Designing a minibinder against a bacterial nucleoside 2-deoxyribosyltransferase

How can one small protein satisfy a surface that is greasy in places, charged in others and partly made of loops? Burying nonpolar side chains usually helps binding, but any polar group stripped of its water needs a new partner. That is the problem at this site on a bacterial nucleoside 2-deoxyribosyltransferase, approached here with a helical minibinder of 94 residues. Nothing below is measured: structures and outcomes alike are computed predictions.

Target sequence: MKIFLICPVRNIDVHWKEILEEYVKSLEATGNRVYWPSRDTDQNDSVGFRICTDNKKGILWADEIHIAWDGKSEGCLFDIGMAFMAGKKVKIIERLFPMATPHKSFPTMIRYWAEGNGGKDVYN

Starting binder sequence: SELEEEREEFFEFVDELIKQMKKKAKTPKMKKAIKALLTLYLGLDKEEIKKLKKKFKKERKKKGKGKKAIKKIAEELADEYYDAYEEEAKKLLQ

In silico complex, binder last:
Amino acid sequence: MKIFLICPVRNIDVHWKEILEEYVKSLEATGNRVYWPSRDTDQNDSVGFRICTDNKKGILWADEIHIAWDGKSEGCLFDIGMAFMAGKKVKIIERLFPMATPHKSFPTMIRYWAEGNGGKDVYN
Amino acid sequence: SELEEEREEFFEFVDELIKQMKKKAKTPKMKKAIKALLTLYLGLDKEEIKKLKKKFKKERKKKGKGKKAIKKIAEELADEYYDAYEEEAKKLLQ
């Protein structure tokens, strides 16, 4: 399966990063192709337009999107929006994703979307 | 918050469970396969996480809180989880 990993690149604590690295290693060990922007995207871009363009292409290439988000990274949210627009099947990485909130929030919306697997209504 | 603390405690338990399961593996390759497989199931499979949370909460009521209790609960569940995942872990070995 082709998997694009949405993940933060900057300001990641070491333990969080170690969990993500093990997750990617595990995906590849089970026969998946993983696009991991931290590893696979050329970081030499002073503006960021090409980085965003490469991420868009990776999202379109993927069979599934896996999401690791600290709840803060704007780059993750931008990529999540592209995956949403493209109608991609998404999965959150439970350990690396914010808890749902009692009021509307992006963590709650994205969790709902992931449970619906591309548009199924799971509120009922 | 209390919910955040429960979440952190649960994942501390998960780390210990994987550690105890790795001790049951006979080879370094099998230890790696067990870690990889459980990382995926506990990262992706919401139903497996939910089942494990229920078991953990049940044992926690019996054994209490803290690192000692987490280790005891992990030791008690390690055989069951090793037996459940051993065949799939072997498939990861080429």

Each mutant is made from the best design so far and compared with it. Mutations are always in the binder.

Q: Binder Arg7, in helix 1, hydrogen-bonds to the backbone of target Glu94, Arg95 and Phe97 and rests against Met99. Binder Lys46, in helix 3, forms a salt bridge with target Glu115. Imagine a version differing only by p.Arg7Thr/p.Lys46Glu. How would its affinity compare?

A: Its predicted affinity is far lower, and no reliable bound arrangement emerges. Threonine is probably too short to reach the target loop, and glutamate may repel target Glu115. Either could be responsible. The starting design stays.

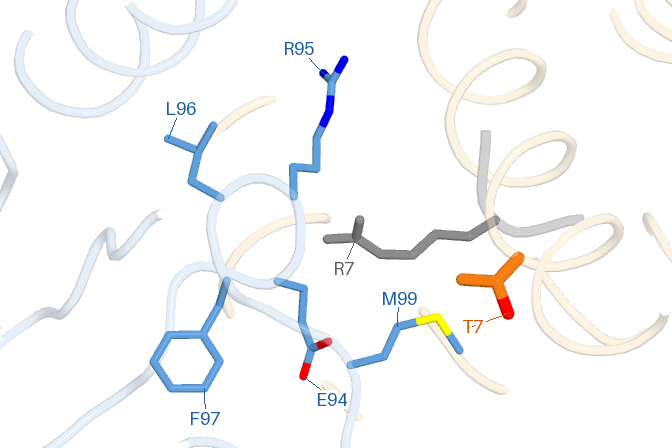
The p.Arg7Thr site beside target Glu94, Arg95, Phe97 and Met99, with the old side chain gray, the new one orange and target residues blue. Each close-up shows one of several predicted models, with close polar atoms joined by dashes; the text follows the consensus of the predictions, so the two can differ.

Q: Binder Asp15, in helix 1, forms a salt bridge with target Arg95. Weaker or stronger: the binder with p.Asp15Met?

A: Much weaker, the prediction says, and the mutant is dropped. The model cannot place it with any certainty. Methionine has no charge to offer the target arginine, which suggests that this pairing helps anchor the helix.

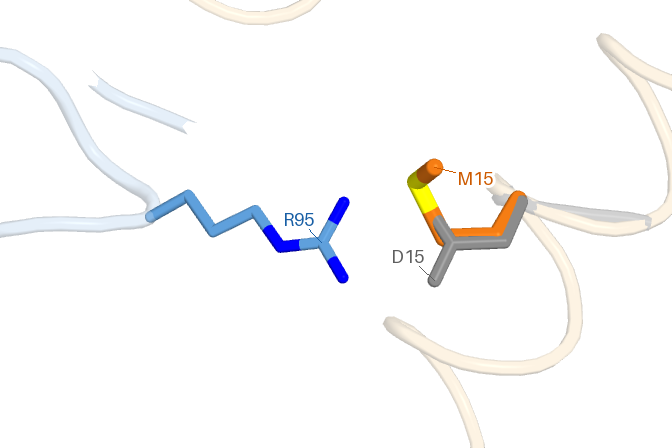
The p.Asp15Met mutant laid onto the earlier pose, with target Arg95.

Q: Binder Arg7 grips the target loop, while Leu92, in helix 4, leans on target Thr30. Does p.Arg7Ile/p.Leu92Val weaken or strengthen binding?

A: It greatly weakens predicted binding, leaving no trustworthy complex, and is discarded. An isoleucine side chain cannot donate hydrogen bonds, so suspicion falls on the loss of Arg7, though the shorter valine may contribute.

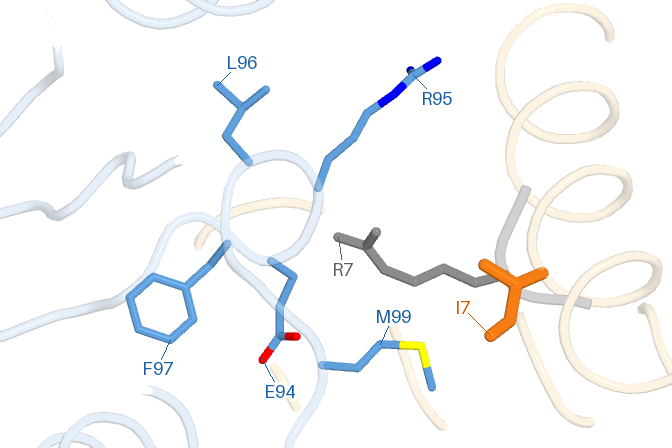
The p.Arg7Ile site laid onto the earlier pose, with target Glu94, Arg95, Phe97 and Met99.

Q: Binder Glu6, in helix 1, has no lasting contact with the target. Might you tell me whether p.Glu6Leu makes a weaker binder?

A: Not weaker; it is predicted to be stronger, and becomes the best design so far. Leucine makes no lasting contact either, and binder Thr39 loses touch with target Tyr23. The contacts do not explain the gain.

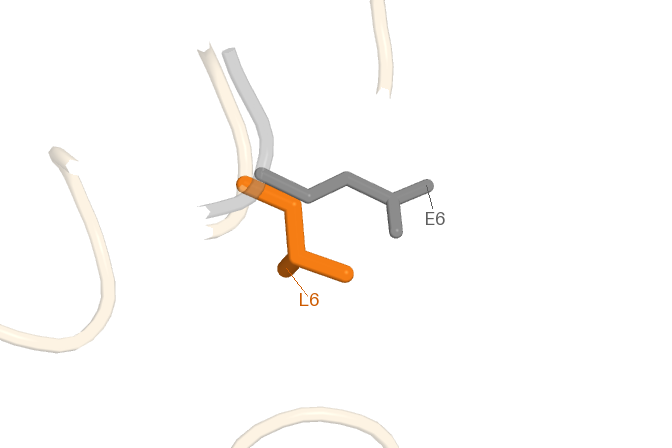
The p.Glu6Leu site, with no target residue close enough to draw.

Q: Binder Leu44, in helix 2, nestles against target Tyr23, Lys91 and Ile93. Does p.Leu44Val make the binder stickier?

A: Yes, stickier in the model, and the mutation is kept. Valine touches the same residues, while binder Leu40 slips away from target Ser26. Perhaps the smaller side chain sits more comfortably where the target's helix and strand meet.

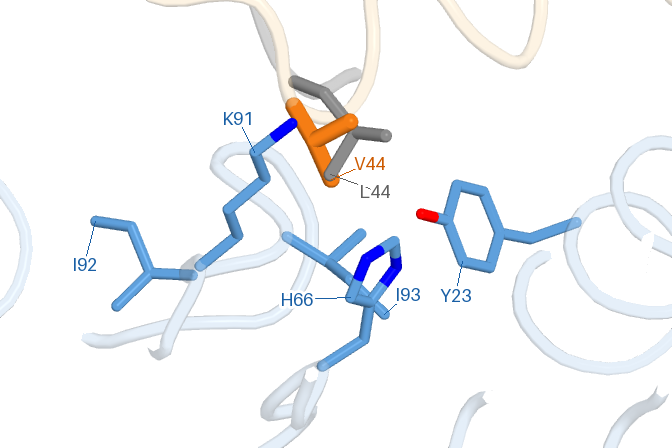
The p.Leu44Val site among target Tyr23, His66, Lys91 and Ile93.

Q: Binder Arg7 still bonds to the backbone of target Glu94, Arg95 and Phe97. Picture a version differing only by p.Arg7Tyr. How would its affinity compare?

A: Computed affinity is far lower, with no dependable placement, so Arg7 stays. This time the substitution stands alone. Arginine's flexible arm ends in a fan of hydrogen-bond donors suited to backbone carbonyls, which tyrosine, like threonine and isoleucine, probably cannot imitate.

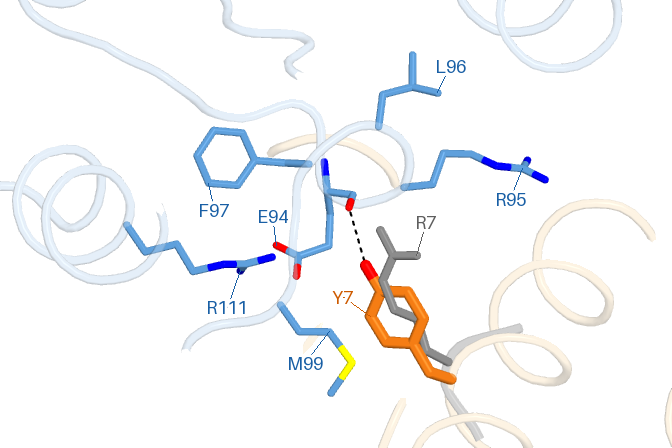
The p.Arg7Tyr site with target Glu94, Arg95, Phe97, Met99 and Arg111.

Q: Binder Glu4, in helix 1, only grazes target Met99, and binder Leu92 touches target Thr30. Weaker or stronger: the binder with p.Glu4Val/p.Leu92Phe?

A: Weaker, by prediction, and neither mutation is kept. Valine still grazes Met99 and phenylalanine still touches Thr30, so the contacts offer no explanation and do not single out either change.

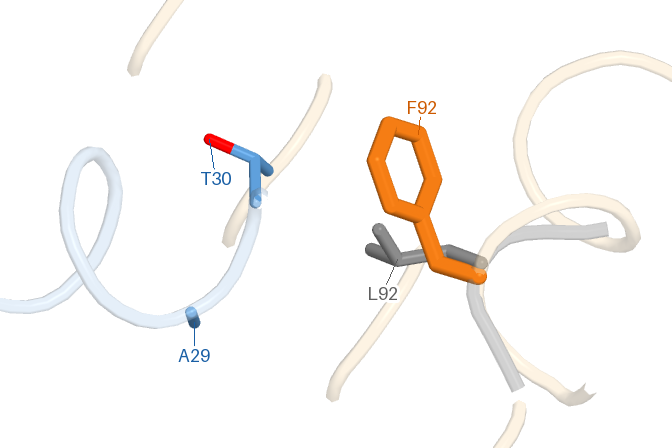
The p.Leu92Phe site beside target Ala29 and Thr30.

Q: Binder Leu40, in helix 2, lies against target Tyr23, Leu27 and Thr30. Binder Lys46 now hydrogen-bonds to the backbone of target Glu115. Does p.Leu40Ile/p.Lys46Arg weaken or strengthen binding?

A: It strengthens modelled binding, and both mutations carry forward. Ile40 trades target Tyr23 for Ser26. Arg46 forms salt bridges with target Glu94 and Glu115 and bonds to the backbone of Asp121 and Asn124. Binder Lys50 also pairs with target Asp121, while binder Lys35 loses its bridge to target Glu22. The new polar links may outweigh having binder Arg7 and Arg46 near the positive target Arg111, but the repacking at position 40 could equally be the cause.

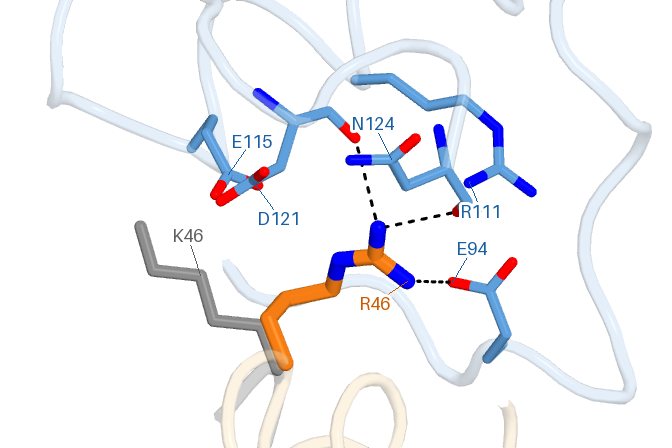
The p.Lys46Arg site with target Glu94, Arg111, Glu115, Asp121 and Asn124.

Q: Binder Thr39, in helix 2, touches target Glu22, Tyr23 and Ser26. Binder Lys53, in helix 3, just brushes target Asn124. I wonder, does p.Thr39Ile/p.Lys53Met make a weaker binder?

A: No, a stronger one is predicted, and it becomes the best design so far. Ile39 keeps the same neighbours, while Met53 settles against target Val122 and Tyr123. Binder Leu3 and Leu6 now touch that tyrosine too, and Arg7 hydrogen-bonds to it, although binder Arg46 and Lys50 give up some contact with target Asp121. Enclosing the target's C-terminal tail plausibly helps, as might the greasier residue at 39; their shares cannot be separated.

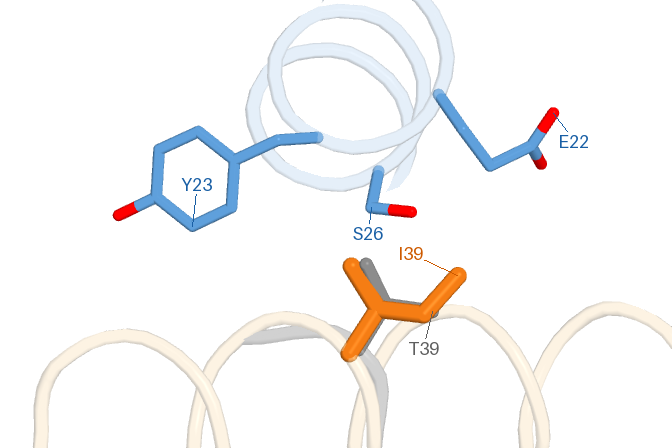
The p.Thr39Ile site against target Glu22, Tyr23 and Ser26.

Q: Binder Gly43, in helix 2, makes a backbone-to-backbone hydrogen bond with target Glu94. Binder Val44 touches target Tyr23, Lys91 and Ile93. Does p.Gly43Ala/p.Val44Leu make the binder stickier?

A: No, less sticky in the prediction, so both are set aside. Ala43 keeps the bond and touches target Tyr23, and Leu44 adds target His66. However, binder Lys35 and Ile39 lose target Glu22, and binder Leu6 loses target Tyr123. Extra bulk may shift the helix, which fits the earlier preference for valine, though alanine's part is unknown.

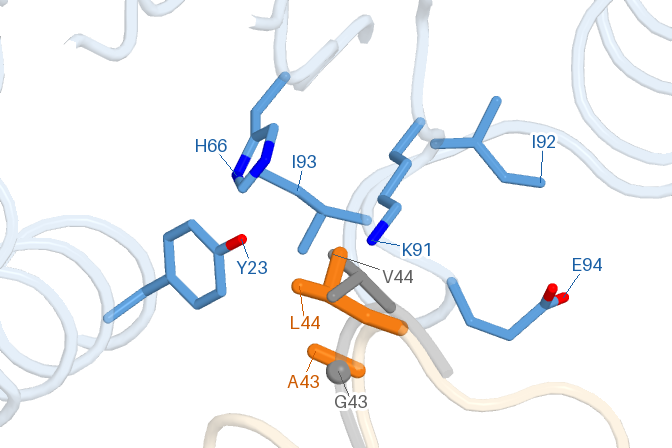
The p.Gly43Ala/p.Val44Leu sites with target Tyr23, His66, Lys91, Ile93 and Glu94.

Q: Binder Ile39 and Ile40 together cover the target helix at Glu22, Tyr23, Ser26, Leu27 and Thr30. Suppose the only difference is p.Ile39Met/p.Ile40His. How would affinity compare?

A: It is expected to be far lower, with no convincing complex, and the isoleucines stay. A polar histidine may sit poorly against target Leu27, or flexible methionine may fit less snugly.

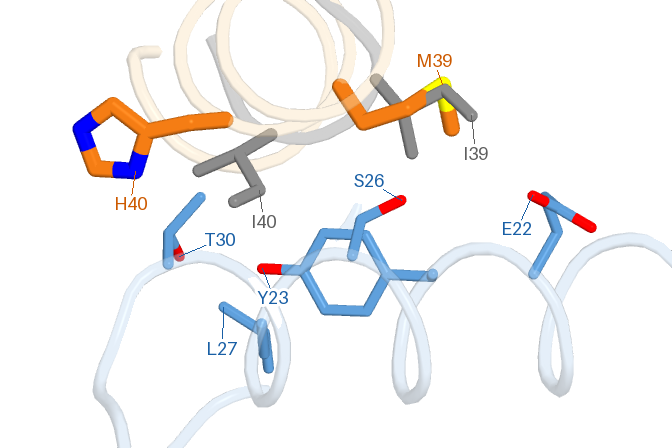
The p.Ile39Met/p.Ile40His mutant laid onto the earlier pose, with target Glu22, Tyr23, Ser26, Leu27 and Thr30.

Q: Binder Lys57, in helix 3, hydrogen-bonds to the backbone of target Tyr123 and Asn124. Weaker or stronger: the binder with p.Lys57Glu?

A: Weaker in the model, so lysine is retained. Glutamate finds no lasting partner, and binder Leu3 and Leu6 lose target Tyr123. Lysine probably helps hold the tail in place, whereas a carboxylate cannot donate to its carbonyls and may be repelled by the chain's negative end.

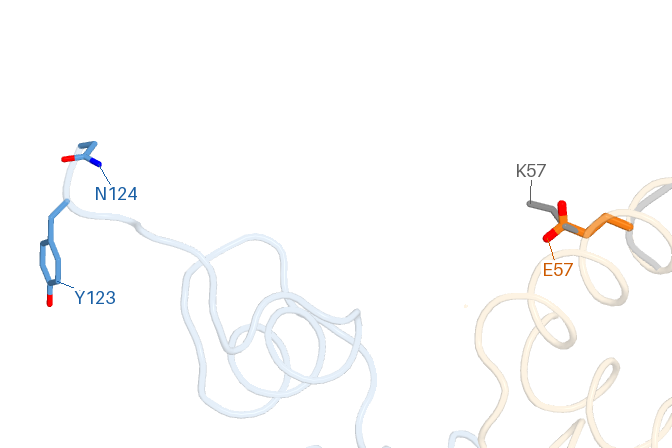
The p.Lys57Glu site beside target Tyr123 and Asn124.

Q: Binder Glu4 has only a glancing contact with target Met99. Does p.Glu4Ala weaken or strengthen binding?

A: Neither; predicted binding holds about steady, and the mutation is not adopted. Alanine also skims Met99, while binder Leu3 loses target Tyr123. The glutamate seems to contribute little.

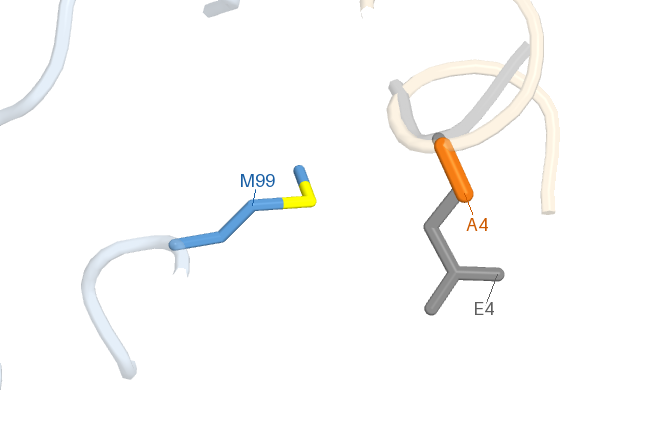
The p.Glu4Ala site near target Met99.

Q: Binder Glu4 skims target Met99, and binder Phe11, in helix 1, rests on target Glu94, Arg95 and Tyr123. Could you tell me whether p.Glu4Arg/p.Phe11Glu makes a weaker binder?

A: Yes, it is predicted to be weaker, and is dropped. Arg4 makes fuller contact with target Met99, but Glu11 touches only target Arg95, and binder Arg7 loses its hydrogen bonds to target Arg95 and Tyr123. The ring may normally support that network, although the effect of Arg4 is not tested separately.

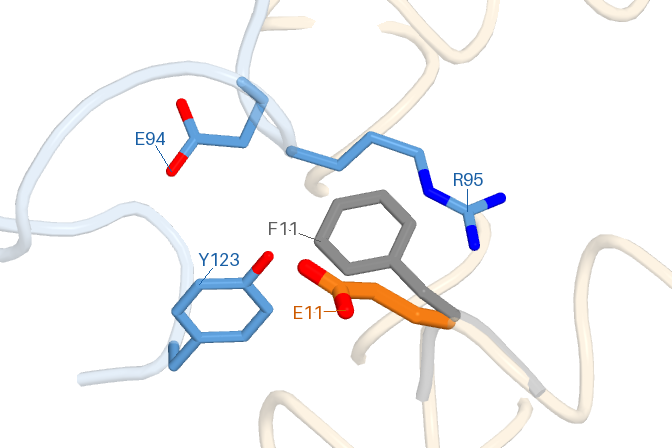
The p.Phe11Glu site with target Glu94, Arg95 and Tyr123.

Q: With binder Phe11 again against target Glu94, Arg95 and Tyr123, does p.Phe11Tyr make the binder stickier?

A: No, it is modelled as about equally sticky, so phenylalanine remains. Tyrosine preserves those contacts and adds a hydrogen bond to the backbone of target Arg95. That bond may merely repay the cost of taking the hydroxyl out of water.

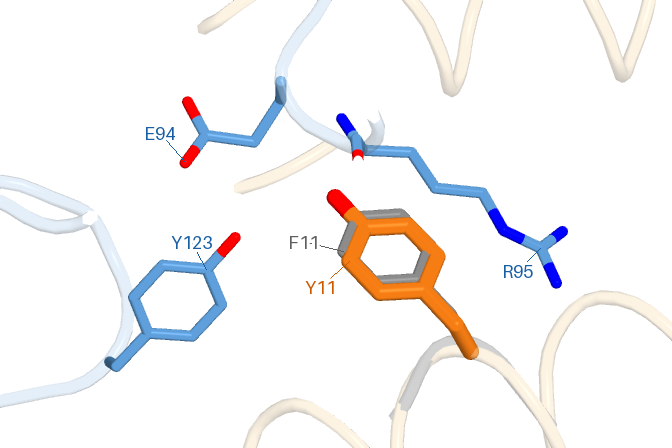
The p.Phe11Tyr site with target Glu94, Arg95 and Tyr123.

Q: Binder Phe11 has those same partners, and binder Arg46 now simply leans on target Glu115. Imagine a version differing only by p.Phe11Tyr/p.Arg46Gln. How would its affinity compare?

A: Predicted affinity is roughly unchanged, and the best design so far stands. Tyr11 bonds to the backbone of target Arg95 but loses Glu94. Gln46 touches target Glu115 and hydrogen-bonds to Glu94. Since tyrosine alone makes little difference, position 46 appears not to need a positive charge here.

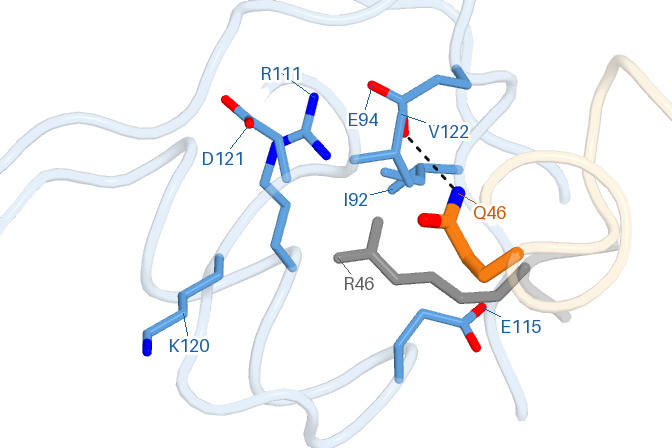
The p.Arg46Gln site with target Glu94, Arg111, Glu115 and Asp121.

Q: Binder Lys50, in helix 3, lies against target Val122. Weaker or stronger: the binder with p.Lys50Met?

A: Neither, as computed, and lysine stays. Methionine touches the same valine, suggesting that lysine's hydrocarbon stem already provides what this contact needs.

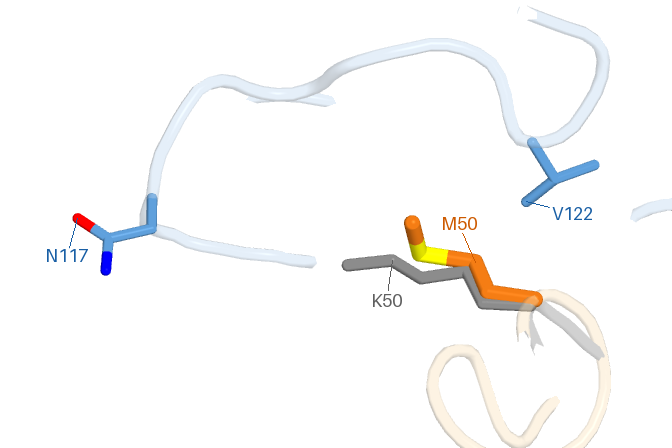
The p.Lys50Met site near target Asn117 and Val122.

Q: Binder Asp15 still pairs with target Arg95. Does p.Asp15Tyr weaken or strengthen binding?

A: It sharply weakens predicted binding, with no secure placement, and is rejected. Aromatic rings can stack on arginine, but here tyrosine, like methionine, seems unable to stand in for a short, negatively charged partner.

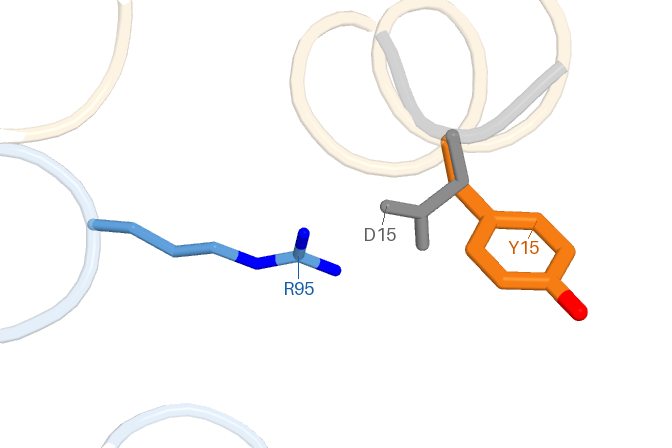
The p.Asp15Tyr mutant laid onto the earlier pose, with target Arg95.

Q: Binder Ile40 touches target Ser26, Leu27 and Thr30, and Gly43 bonds to the backbone of target Glu94. Would you say p.Ile40Leu/p.Gly43Asp makes a weaker binder?

A: Yes, far weaker in the prediction, and it is not kept. Leu40 adds target Tyr23, and Asp43 keeps the backbone bond and even forms a salt bridge with target Arg95. Yet binder Lys35 and Ile39 lose target Glu22, and binder Leu3 loses target Tyr123. Earlier designs accommodate Leu40, so aspartate crowded into a close backbone contact is the likelier cause, though it is not tested alone.

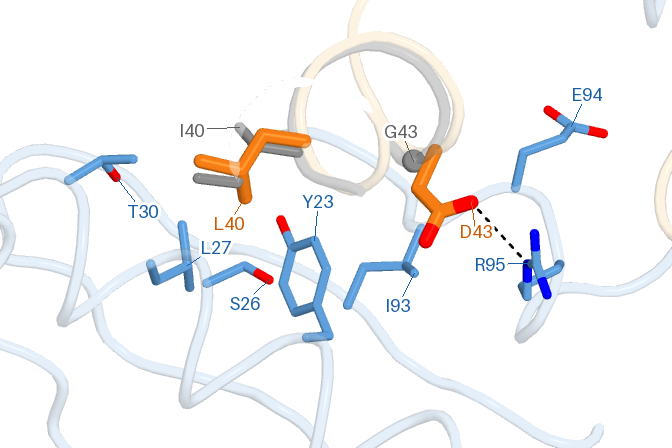
The p.Ile40Leu/p.Gly43Asp sites with target Tyr23, Ser26, Leu27, Thr30, Glu94 and Arg95.

The best design overall carries p.Glu6Leu/p.Thr39Ile/p.Leu40Ile/p.Leu44Val/p.Lys46Arg/p.Lys53Met. It is predicted to bind far better than the starting design, and its interface is modelled with confidence.

Final binder sequence: SELEELREEFFEFVDELIKQMKKKAKTPKMKKAIKALLIIYLGVDREEIKKLMKKFKKERKKKGKGKKAIKKIAEELADEYYDAYEEEAKKLLQ

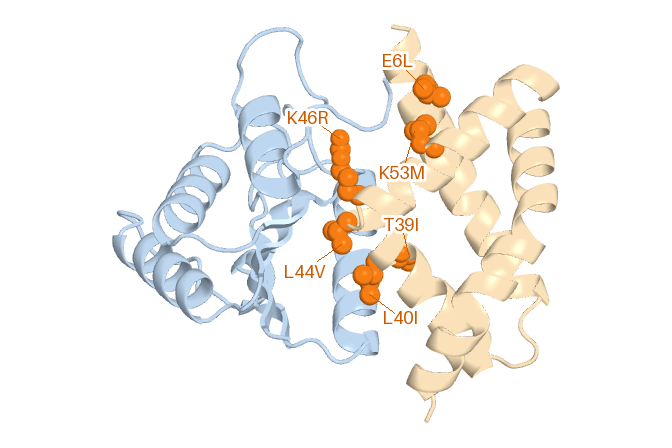
The whole final complex, with the target pale blue, the binder pale orange and side chains that differ from the start as orange spheres.

So what does this target want? Above all, the predictions favor arginine at binder position 7, bonding to the target loop backbone at Glu94, Arg95 and Phe97, and aspartate at 15, paired with target Arg95. Between them, position 11 does well with an aromatic ring, either phenylalanine or tyrosine.

Along binder helix 2, they favor compact nonpolar residues: isoleucines at 39 and 40 against the target helix, glycine at 43 where the backbones meet, and valine at 44 against target Tyr23 and Ile93. The target's tail is best served by Lys57 bonding to its backbone, with binder Leu3, Leu6 and Met53 around target Tyr123. There is more latitude at binder position 46 (arginine or glutamine), 50 (lysine or methionine) and 4 (glutamate or alanine).

The predictions argue against replacing binder Arg7 or Asp15 and against reversing the charge at 57. More tentatively, because these mutations come in pairs, they discourage extra bulk at 43 and 44, histidine at 40 and glutamate at 11. An added hydrogen bond or salt bridge is not enough to improve predicted binding if the rest of the interface pays for it.